# Designing a nanobody against ribosomal protein uL23

The target is large ribosomal subunit protein uL23 from a Planctomycetota bacterium.

Target sequence: MDPYQIVKRPLHTEKSVADRDQRHTYHFEVAPDASKEDIKKAIEKIFEVRVADVRTMSRHGKPRRSRMKLVHTSGWKKALVTLAEGDNIDLGY

Starting nanobody, numbered sequentially along the chain: EVQLVESGGGLVQTGDSLRLSCAASGSISSVLMMAWFRQAPGKQRELVARVWSAGDTDYADFAKVRFTISRDTAKQTVYLQMSSLRPEDTAVYYCAVYPGGRLYWGQGTQVTVSS

Predicted complex (target, then binder):
């Protein structure tokens, strides 16, 4: 898979900033069909860093009704990516 | 190597609109992020807006209503449409691009808003 199709964007919340500062862990939205290994390779290629660990969480879309049928919006996947000691990702802030 | 060319800055009056452009060229095949930052005299550089390769956008609070970021992926160009400009928007506006590995910066374009 194209790394830029796997890694969609970083997630910036008070929790994600704390995880970055305290645990070297960055939060990303990633492609829902990406495996942990796909995510590791993509992050290492895009940011030129070493990844120590990847955890993922699948997030379900919201249930909604469409023409008398229950459907879900598209799901997404969150990745918690821990970098090796001494590496960081700098996006200008 | 990536080169960034910013344009569209200038002197305008309060309430005016202005459109900034930044064209990226060089050895790039994909771009994770394109963004605008600004730095006013005596202040730290701050994010204005950015757009990710998937199309998602982030805006600073001061920019959410008055500014719009967009990009033309075929031209590798990012735009910042600024409306209802105020004197406090006076700053050097910098284009930033992340194709991978590192962040690249333009030279900056001055925007001055007179009262």

All structures and changes in binding described here are computed predictions, not measurements.

## Round 1

Is the Y98→F/P99→V/G100→R/G101→I variant predicted to bind the target more weakly than its parent, the starting design, or more strongly?

Result: More weakly, by prediction, so the parent stays. Neither version settles into a reliable pose, which leaves no contacts to explain the cost of rewriting this stretch of CDR3.

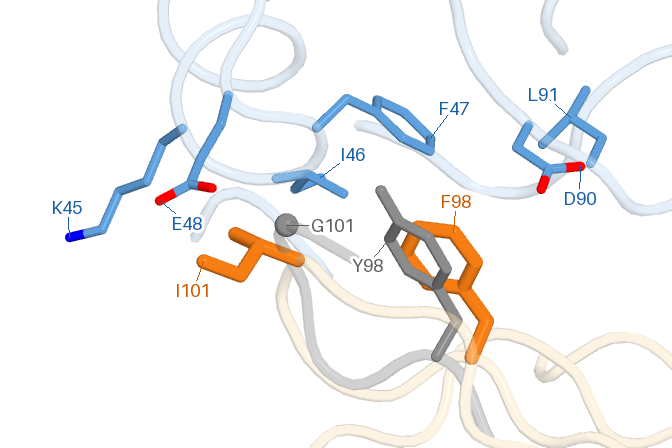
Binder G101→I and Y98→F near target I46, F47 and L91, with old side chains gray, new ones orange and target residues blue. Here and below, any dashes link polar atoms that lie close in one sampled model; the text goes by what most predictions agree on, which may be fewer bonds.

## Round 2

Does L32→D/S53→N leave the binder's predicted affinity intact?

Result: No, predicted affinity drops, and the parent is kept. CDR1 trades a hydrophobic side chain for a charged one, and CDR2 gains an amide. With the binder's placement still uncertain, the loss cannot be traced to any contact.

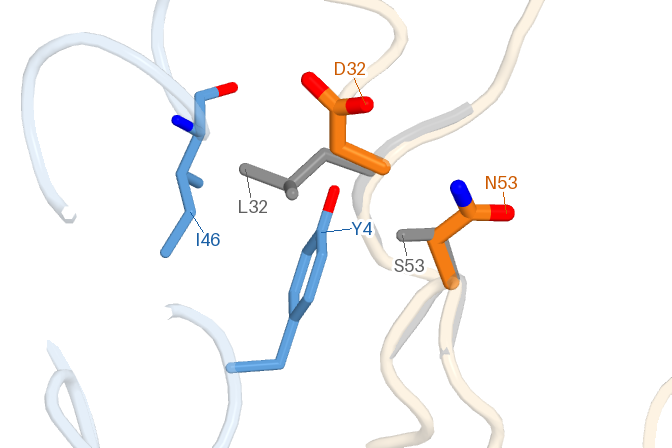
Binder L32→D and S53→N near target Y4 and I46, with the old binder laid onto the new pose.

## Round 3

Does L32→W/D58→E sacrifice modelled binding strength?

Result: No, predicted strength improves greatly, and this variant becomes the parent. A defined pose now appears. In CDR1, W32 lies against target Y4, V7, P10, F28, I46, F47 and L91, and hydrogen bonds to the backbone of V7. E58, in CDR2, only grazes target Y93.

Tryptophan offers a broad nonpolar face and a hydrogen-bond donor, which suits a hydrophobic patch with an accessible backbone. That makes it the likelier source of the gain, although neither substitution is tested alone.

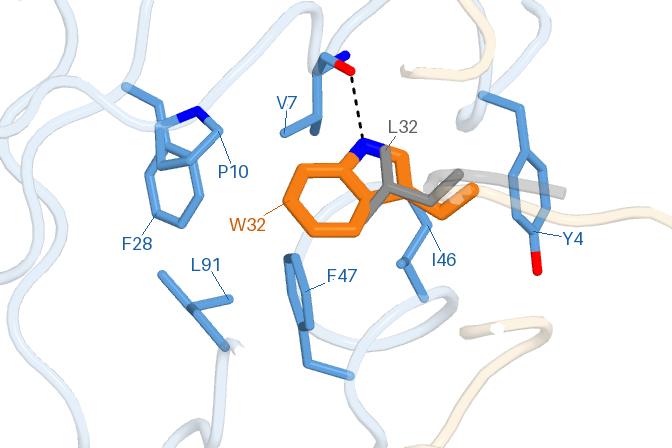
Binder L32→W among target Y4, V7, P10, F28, I46, F47 and L91.

## Round 4

What verdict would you give W32→Y/W52→I/G100→K/G101→H for binding the target?

Result: Very unfavourable; predicted binding falls sharply, and the parent stands. The defined pose disappears. In the parent, W32 covers the hydrophobic patch, W52 rests on target K8, R9 and P10, and G101 makes a backbone hydrogen bond with target I46. All three loops change together, so no single substitution can be blamed.

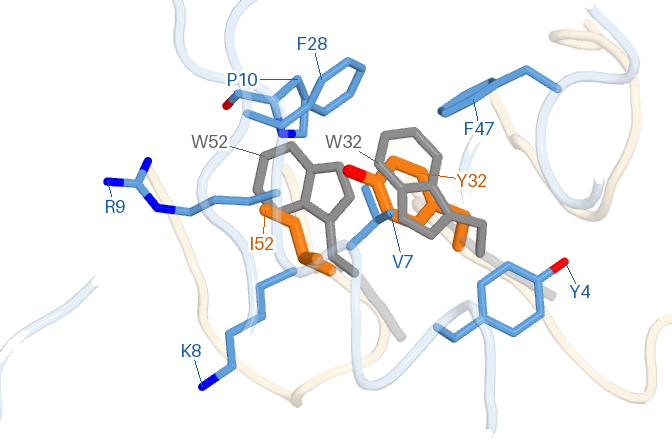
Binder W32→Y and W52→I near target V7, K8, R9, P10 and F47.

## Round 5

What is the expected binding outcome of S53→R/Y98→F?

Result: Probably much diminished binding, so neither is kept. Binder R53 forms a salt bridge with target D2 and still touches Y4, but the hydrogen bonds that S53 made with target Y4 and Q5 are gone. F98 extends its packing from target F47 to I46 and L91, and binder L103 also reaches L91. The new contacts evidently do not compensate, perhaps because a small serine fits against this target helix better than a long arginine.

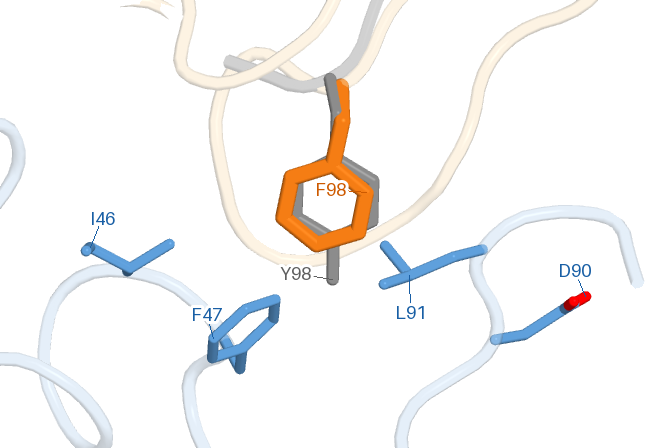
Binder Y98→F beside target I46, F47, D90 and L91.

## Round 6

Would V31→Y/G100→S make predicted binding weaker or stronger?

Result: Probably neither; the two are roughly equal, and the parent remains. Binder Y31 only brushes target Y4, as the valine did. S100 packs against target I46 and hydrogen bonds to E48, while binder S30 loses its contact with Y4. These small changes may cancel.

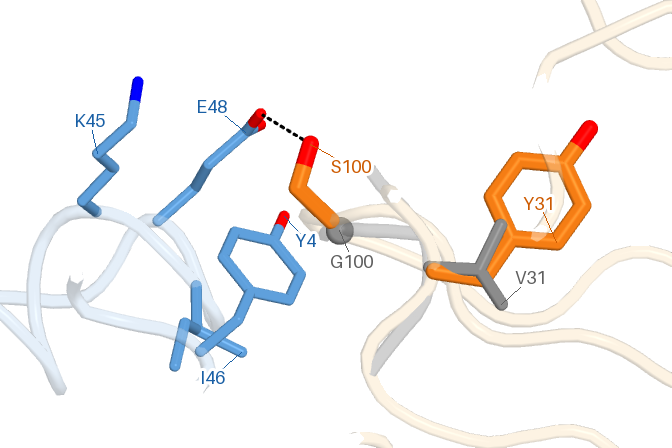
Binder G100→S and V31→Y near target Y4, I46 and E48.

## Round 7

Is computed affinity left intact by W32→Y/P99→V/G100→Y/G101→Y?

Result: No, computed affinity drops steeply, and the variant is discarded. Binder Y32 keeps the hydrogen bond to target V7 but packs only on Y4, I46 and F47. V99 and Y100 find no lasting partner. Y101 touches target E48 but gives up the glycine's backbone bond with I46.

Binder W52 and L103 gain contact with target L91, yet S53 loses both its hydrogen bonds. One possible reading is that bulky residues in place of the CDR3 glycines unsettle the neighbouring loops.

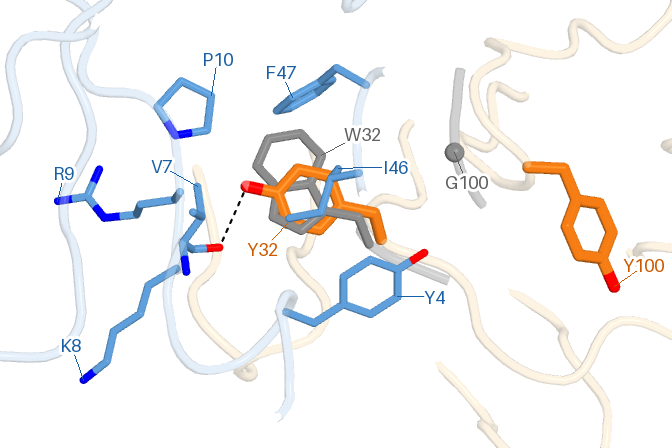
Binder W32→Y and G100→Y near target Y4, V7, I46 and F47.

## Round 8

Is W32→V/D56→Q/Y98→W/G100→Y expected to give up any binding strength?

Result: Yes, a great deal in the prediction, so the parent carries on. No dependable pose remains. Valine can neither span the patch that binder W32 covered nor donate a side-chain hydrogen bond. That is a plausible cause, though extra bulk at position 98, next to target F47, or at position 100 could also contribute.

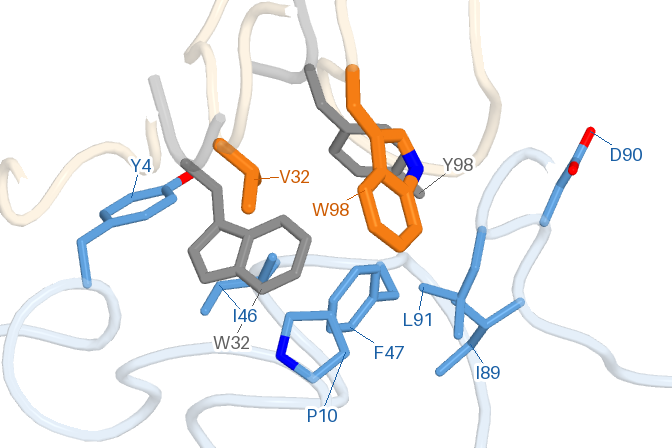
Binder W32→V and Y98→W near target Y4, P10, I46, F47 and L91.

## Round 9

How would you judge S30→R/V31→I for binding?

Result: Favourable; predicted binding goes up, and both substitutions pass into the new parent. Binder R30 keeps the serine's contact with target Y4 and adds a salt bridge to D2. I31 remains at the fringe of Y4. The salt bridge is the likely benefit: unlike the arginine tried at position 53, this one reaches D2 without displacing a hydrogen bond to the target.

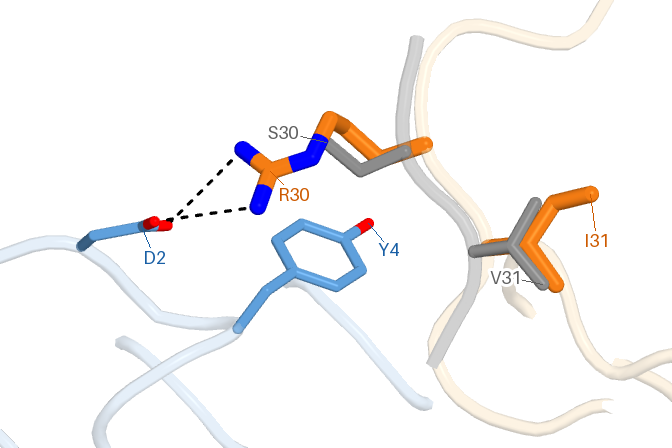
Binder S30→R and V31→I beside target D2 and Y4.

## Round 10

What binding outcome would you expect from R30→Y/D56→G/Y98→G/G100→S?

Result: Probably far weaker binding in the prediction, and the parent is retained. Binder Y30 touches target Y4 but cannot form the salt bridge. G56 loses contact with target R9, and G98 has no ring to lay against F47 and L91.

Binder G101 gains backbone bonds with target F47 and D90, but W32 loses its hold on Y4 and V7. Removing the ring at 98 may let the binder slip on the hydrophobic patch.

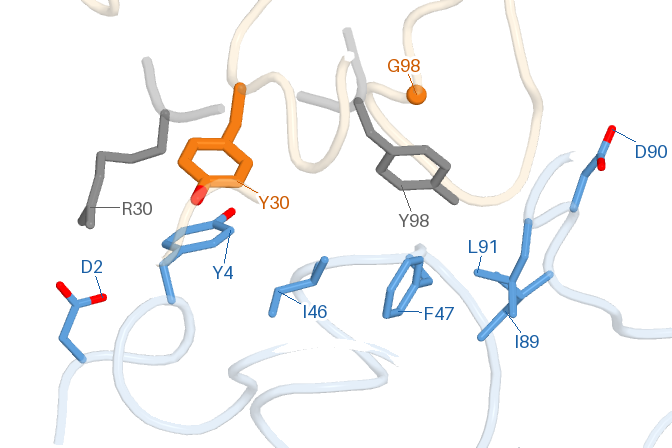
Binder Y98→G and R30→Y near target D2, Y4, F47 and L91.

## Round 11

Is the R30→F/D56→N/T57→S/L103→V variant predicted to bind more weakly than the parent, or more tightly?

Result: Most likely neither, so the parent is unchanged. Binder F30 keeps target Y4 but loses the salt bridge to D2. Meanwhile, N56 removes a negative charge close to target E29 and hydrogen bonds to the backbone of K8. S57 drifts from target R9, and V103 packs on L91 and G92.

One backbone bond forms, between binder A54 and target Y4, and another breaks, between binder G101 and target I46. Gains and losses appear to balance.

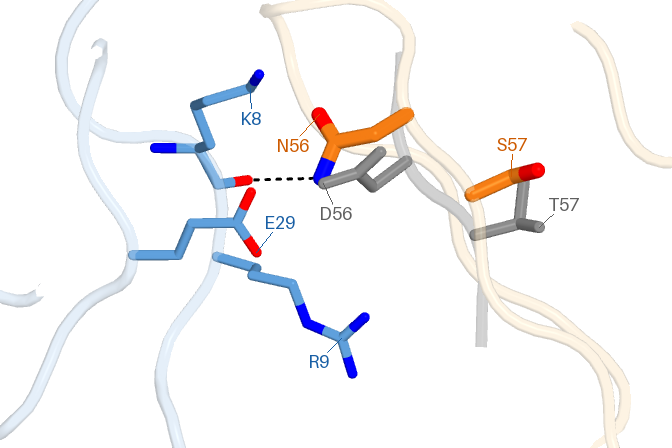
Binder D56→N and T57→S near target K8, R9 and E29.

## Round 12

Does predicted affinity survive R30→P/D56→P/Y98→F/P99→S intact?

Result: No, modelled affinity falls, and none of these is adopted. Binder F98 preserves the packing on target F47 and L91, and P56 still meets R9, but P30 forfeits the salt bridge and S99 has no steady contact. In CDR2, G55 gains a backbone bond with target K8, while W52 and A54 leave K8 and S53 loses its bond to Q5. Proline restricts the backbone, which may explain this rearrangement.

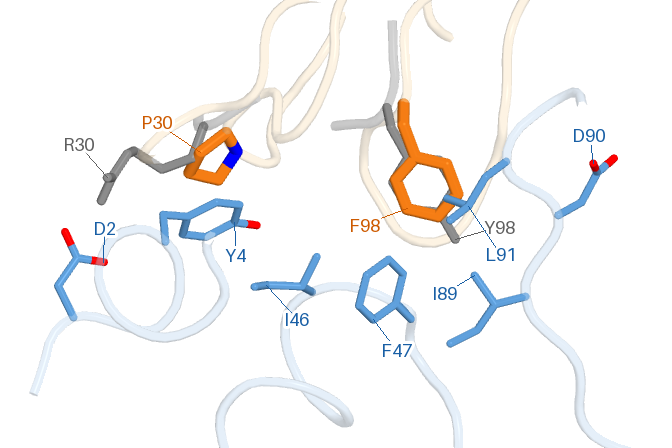
Binder Y98→F and R30→P near target D2, Y4, F47 and L91.

## Round 13

Is computed binding strength sacrificed by W32→Y/W52→Y/D56→A/P99→A?

Result: No, predicted strength improves, and all four enter the parent. Binder Y32 covers less than tryptophan but retains target Y4, V7, I46 and F47, along with the hydrogen bond to V7. Y52 keeps target R9 and P10. A56 still touches R9 without placing a negative charge near E29, and A99 makes no stable contact.

Binder M33 now packs on target L91 and E58 hydrogen bonds to H12, although the S53 bond to target Q5 and the G101 bond to target I46 are lost. Relief of charge repulsion may contribute to the gain. W32→Y also appears in rounds 4 and 7, so the losses there probably depend on the accompanying substitutions, which both times replace the CDR3 glycines.

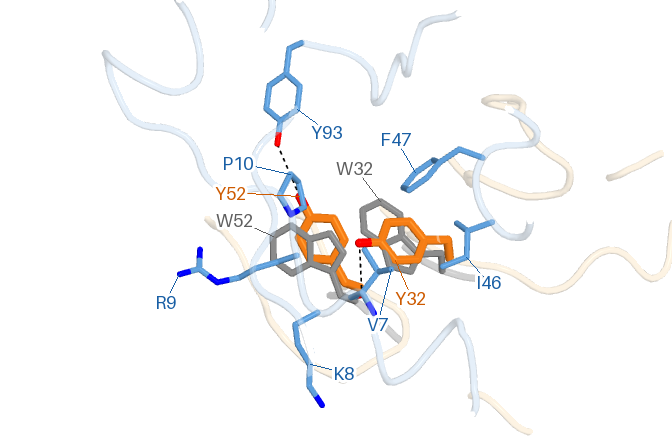
Binder W32→Y and W52→Y near target V7, R9, P10, I46 and F47.

## Round 14

What is your verdict on R30→S/Y32→L/A56→T/L103→E?

Result: Strongly unfavourable; computed binding goes far down, and the parent holds. The binder no longer finds a consistent pose. Positions 30 and 32 revert to their starting residues, removing the salt bridge to target D2 and the ring that hydrogen bonds to V7. Binder E103 also puts a negative charge where leucine skirted target D90. Any of these could contribute.

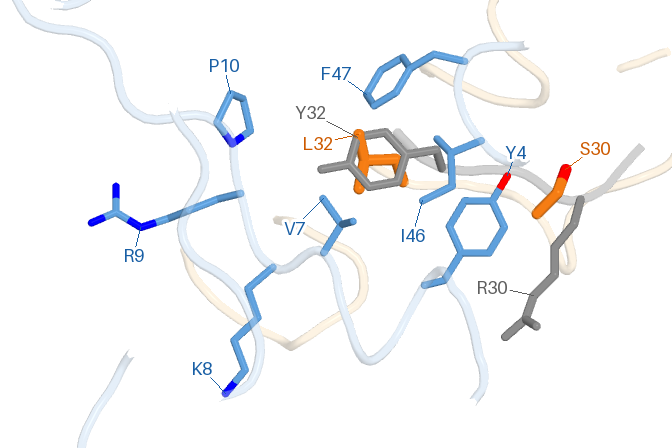
Binder Y32→L and R30→S near target Y4, V7, I46 and F47.

## Round 15

What is Y32→N/Y52→N expected to do to binding?

Result: Probably diminish it, so both tyrosines stay. The binder adopts a different pose. N32 touches target I46 and F47 and hydrogen bonds to the backbone of I46 instead of V7. N52 leaves target R9 and P10 and only skims Y4. Small polar amides seem to be poor replacements for rings on these surfaces.

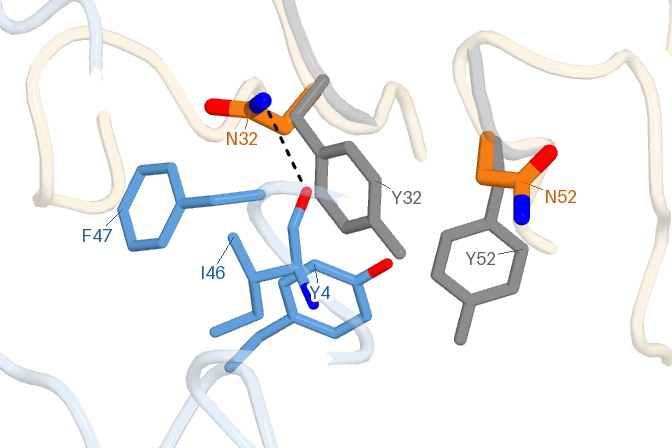
Binder Y32→N and Y52→N near target Y4, I46 and F47, with the old binder laid onto the new pose.

## Round 16

Would R50→K/Y98→F weaken modelled binding or strengthen it?

Result: Probably neither; the prediction is about level, and the parent is kept. In CDR2, K50 hydrogen bonds to the backbone of target L91, as the arginine did. F98 preserves the packing on target F47 and L91, and binder Y32 also reaches L91. The hydroxyl at 98 thus appears dispensable, which points toward S53→R as the trouble in round 5.

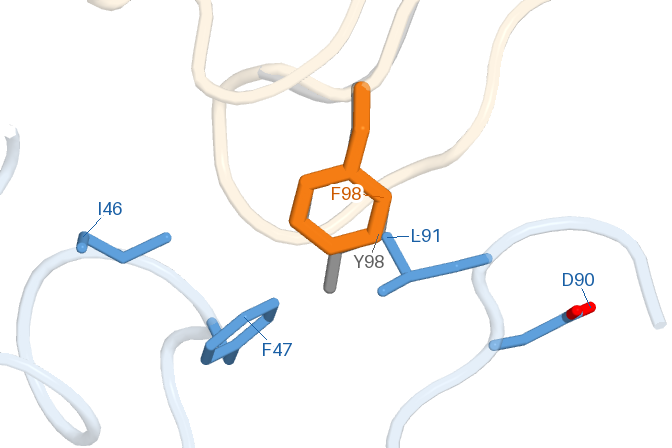
Binder Y98→F next to target I46, F47, D90 and L91.

## The best design

The round 13 variant is the best overall. It carries S30→R/V31→I/L32→Y/W52→Y/D56→A/D58→E/P99→A, has a confidently modelled interface and is predicted to bind far better than the start.

Final sequence: EVQLVESGGGLVQTGDSLRLSCAASGSISRIYMMAWFRQAPGKQRELVARVYSAGATEYADFAKVRFTISRDTAKQTVYLQMSSLRPEDTAVYYCAVYAGGRLYWGQGTQVTVSS

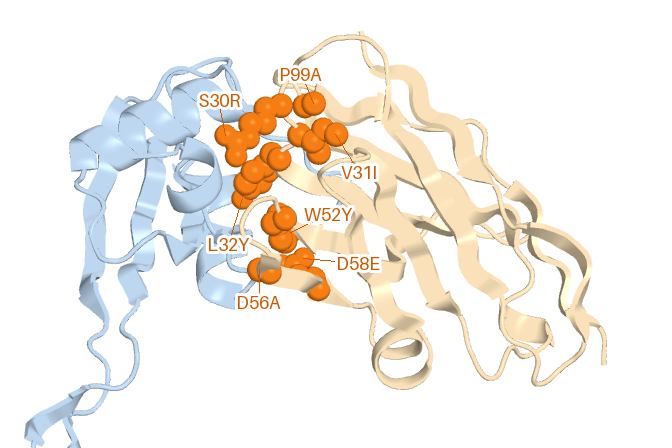
The whole final complex, with the target pale blue, the binder pale orange and side chains that differ from the start as orange spheres.

## What this target wants from a binder

Above all, the predictions favour covering the hydrophobic patch around target Y4, V7, I46, F47 and L91. Binder position 32 does this best with tryptophan or tyrosine, rings that also hydrogen bond to the V7 backbone. Tyrosine or phenylalanine at 98 covers F47 and L91, supported by binder M33 on L91 and framework F37 on target G92.

Around the patch, the models favour binder arginine at 30 to pair with target D2, serine at 53 to bond to the Y4 backbone, and an aromatic ring at 52 over R9 and P10. A small, uncharged residue at 56 suits the space near target R9 and E29. Arginine or lysine at 50 bonds to the target L91 backbone, and glutamate at 58 can reach target H12.

The predictions disfavour variants with a nonaromatic residue at binder position 32, arginine at 53, glycine at 98, or bulky residues replacing G100 and G101. Every round changes several residues at once, so these preferences are inferred from combinations.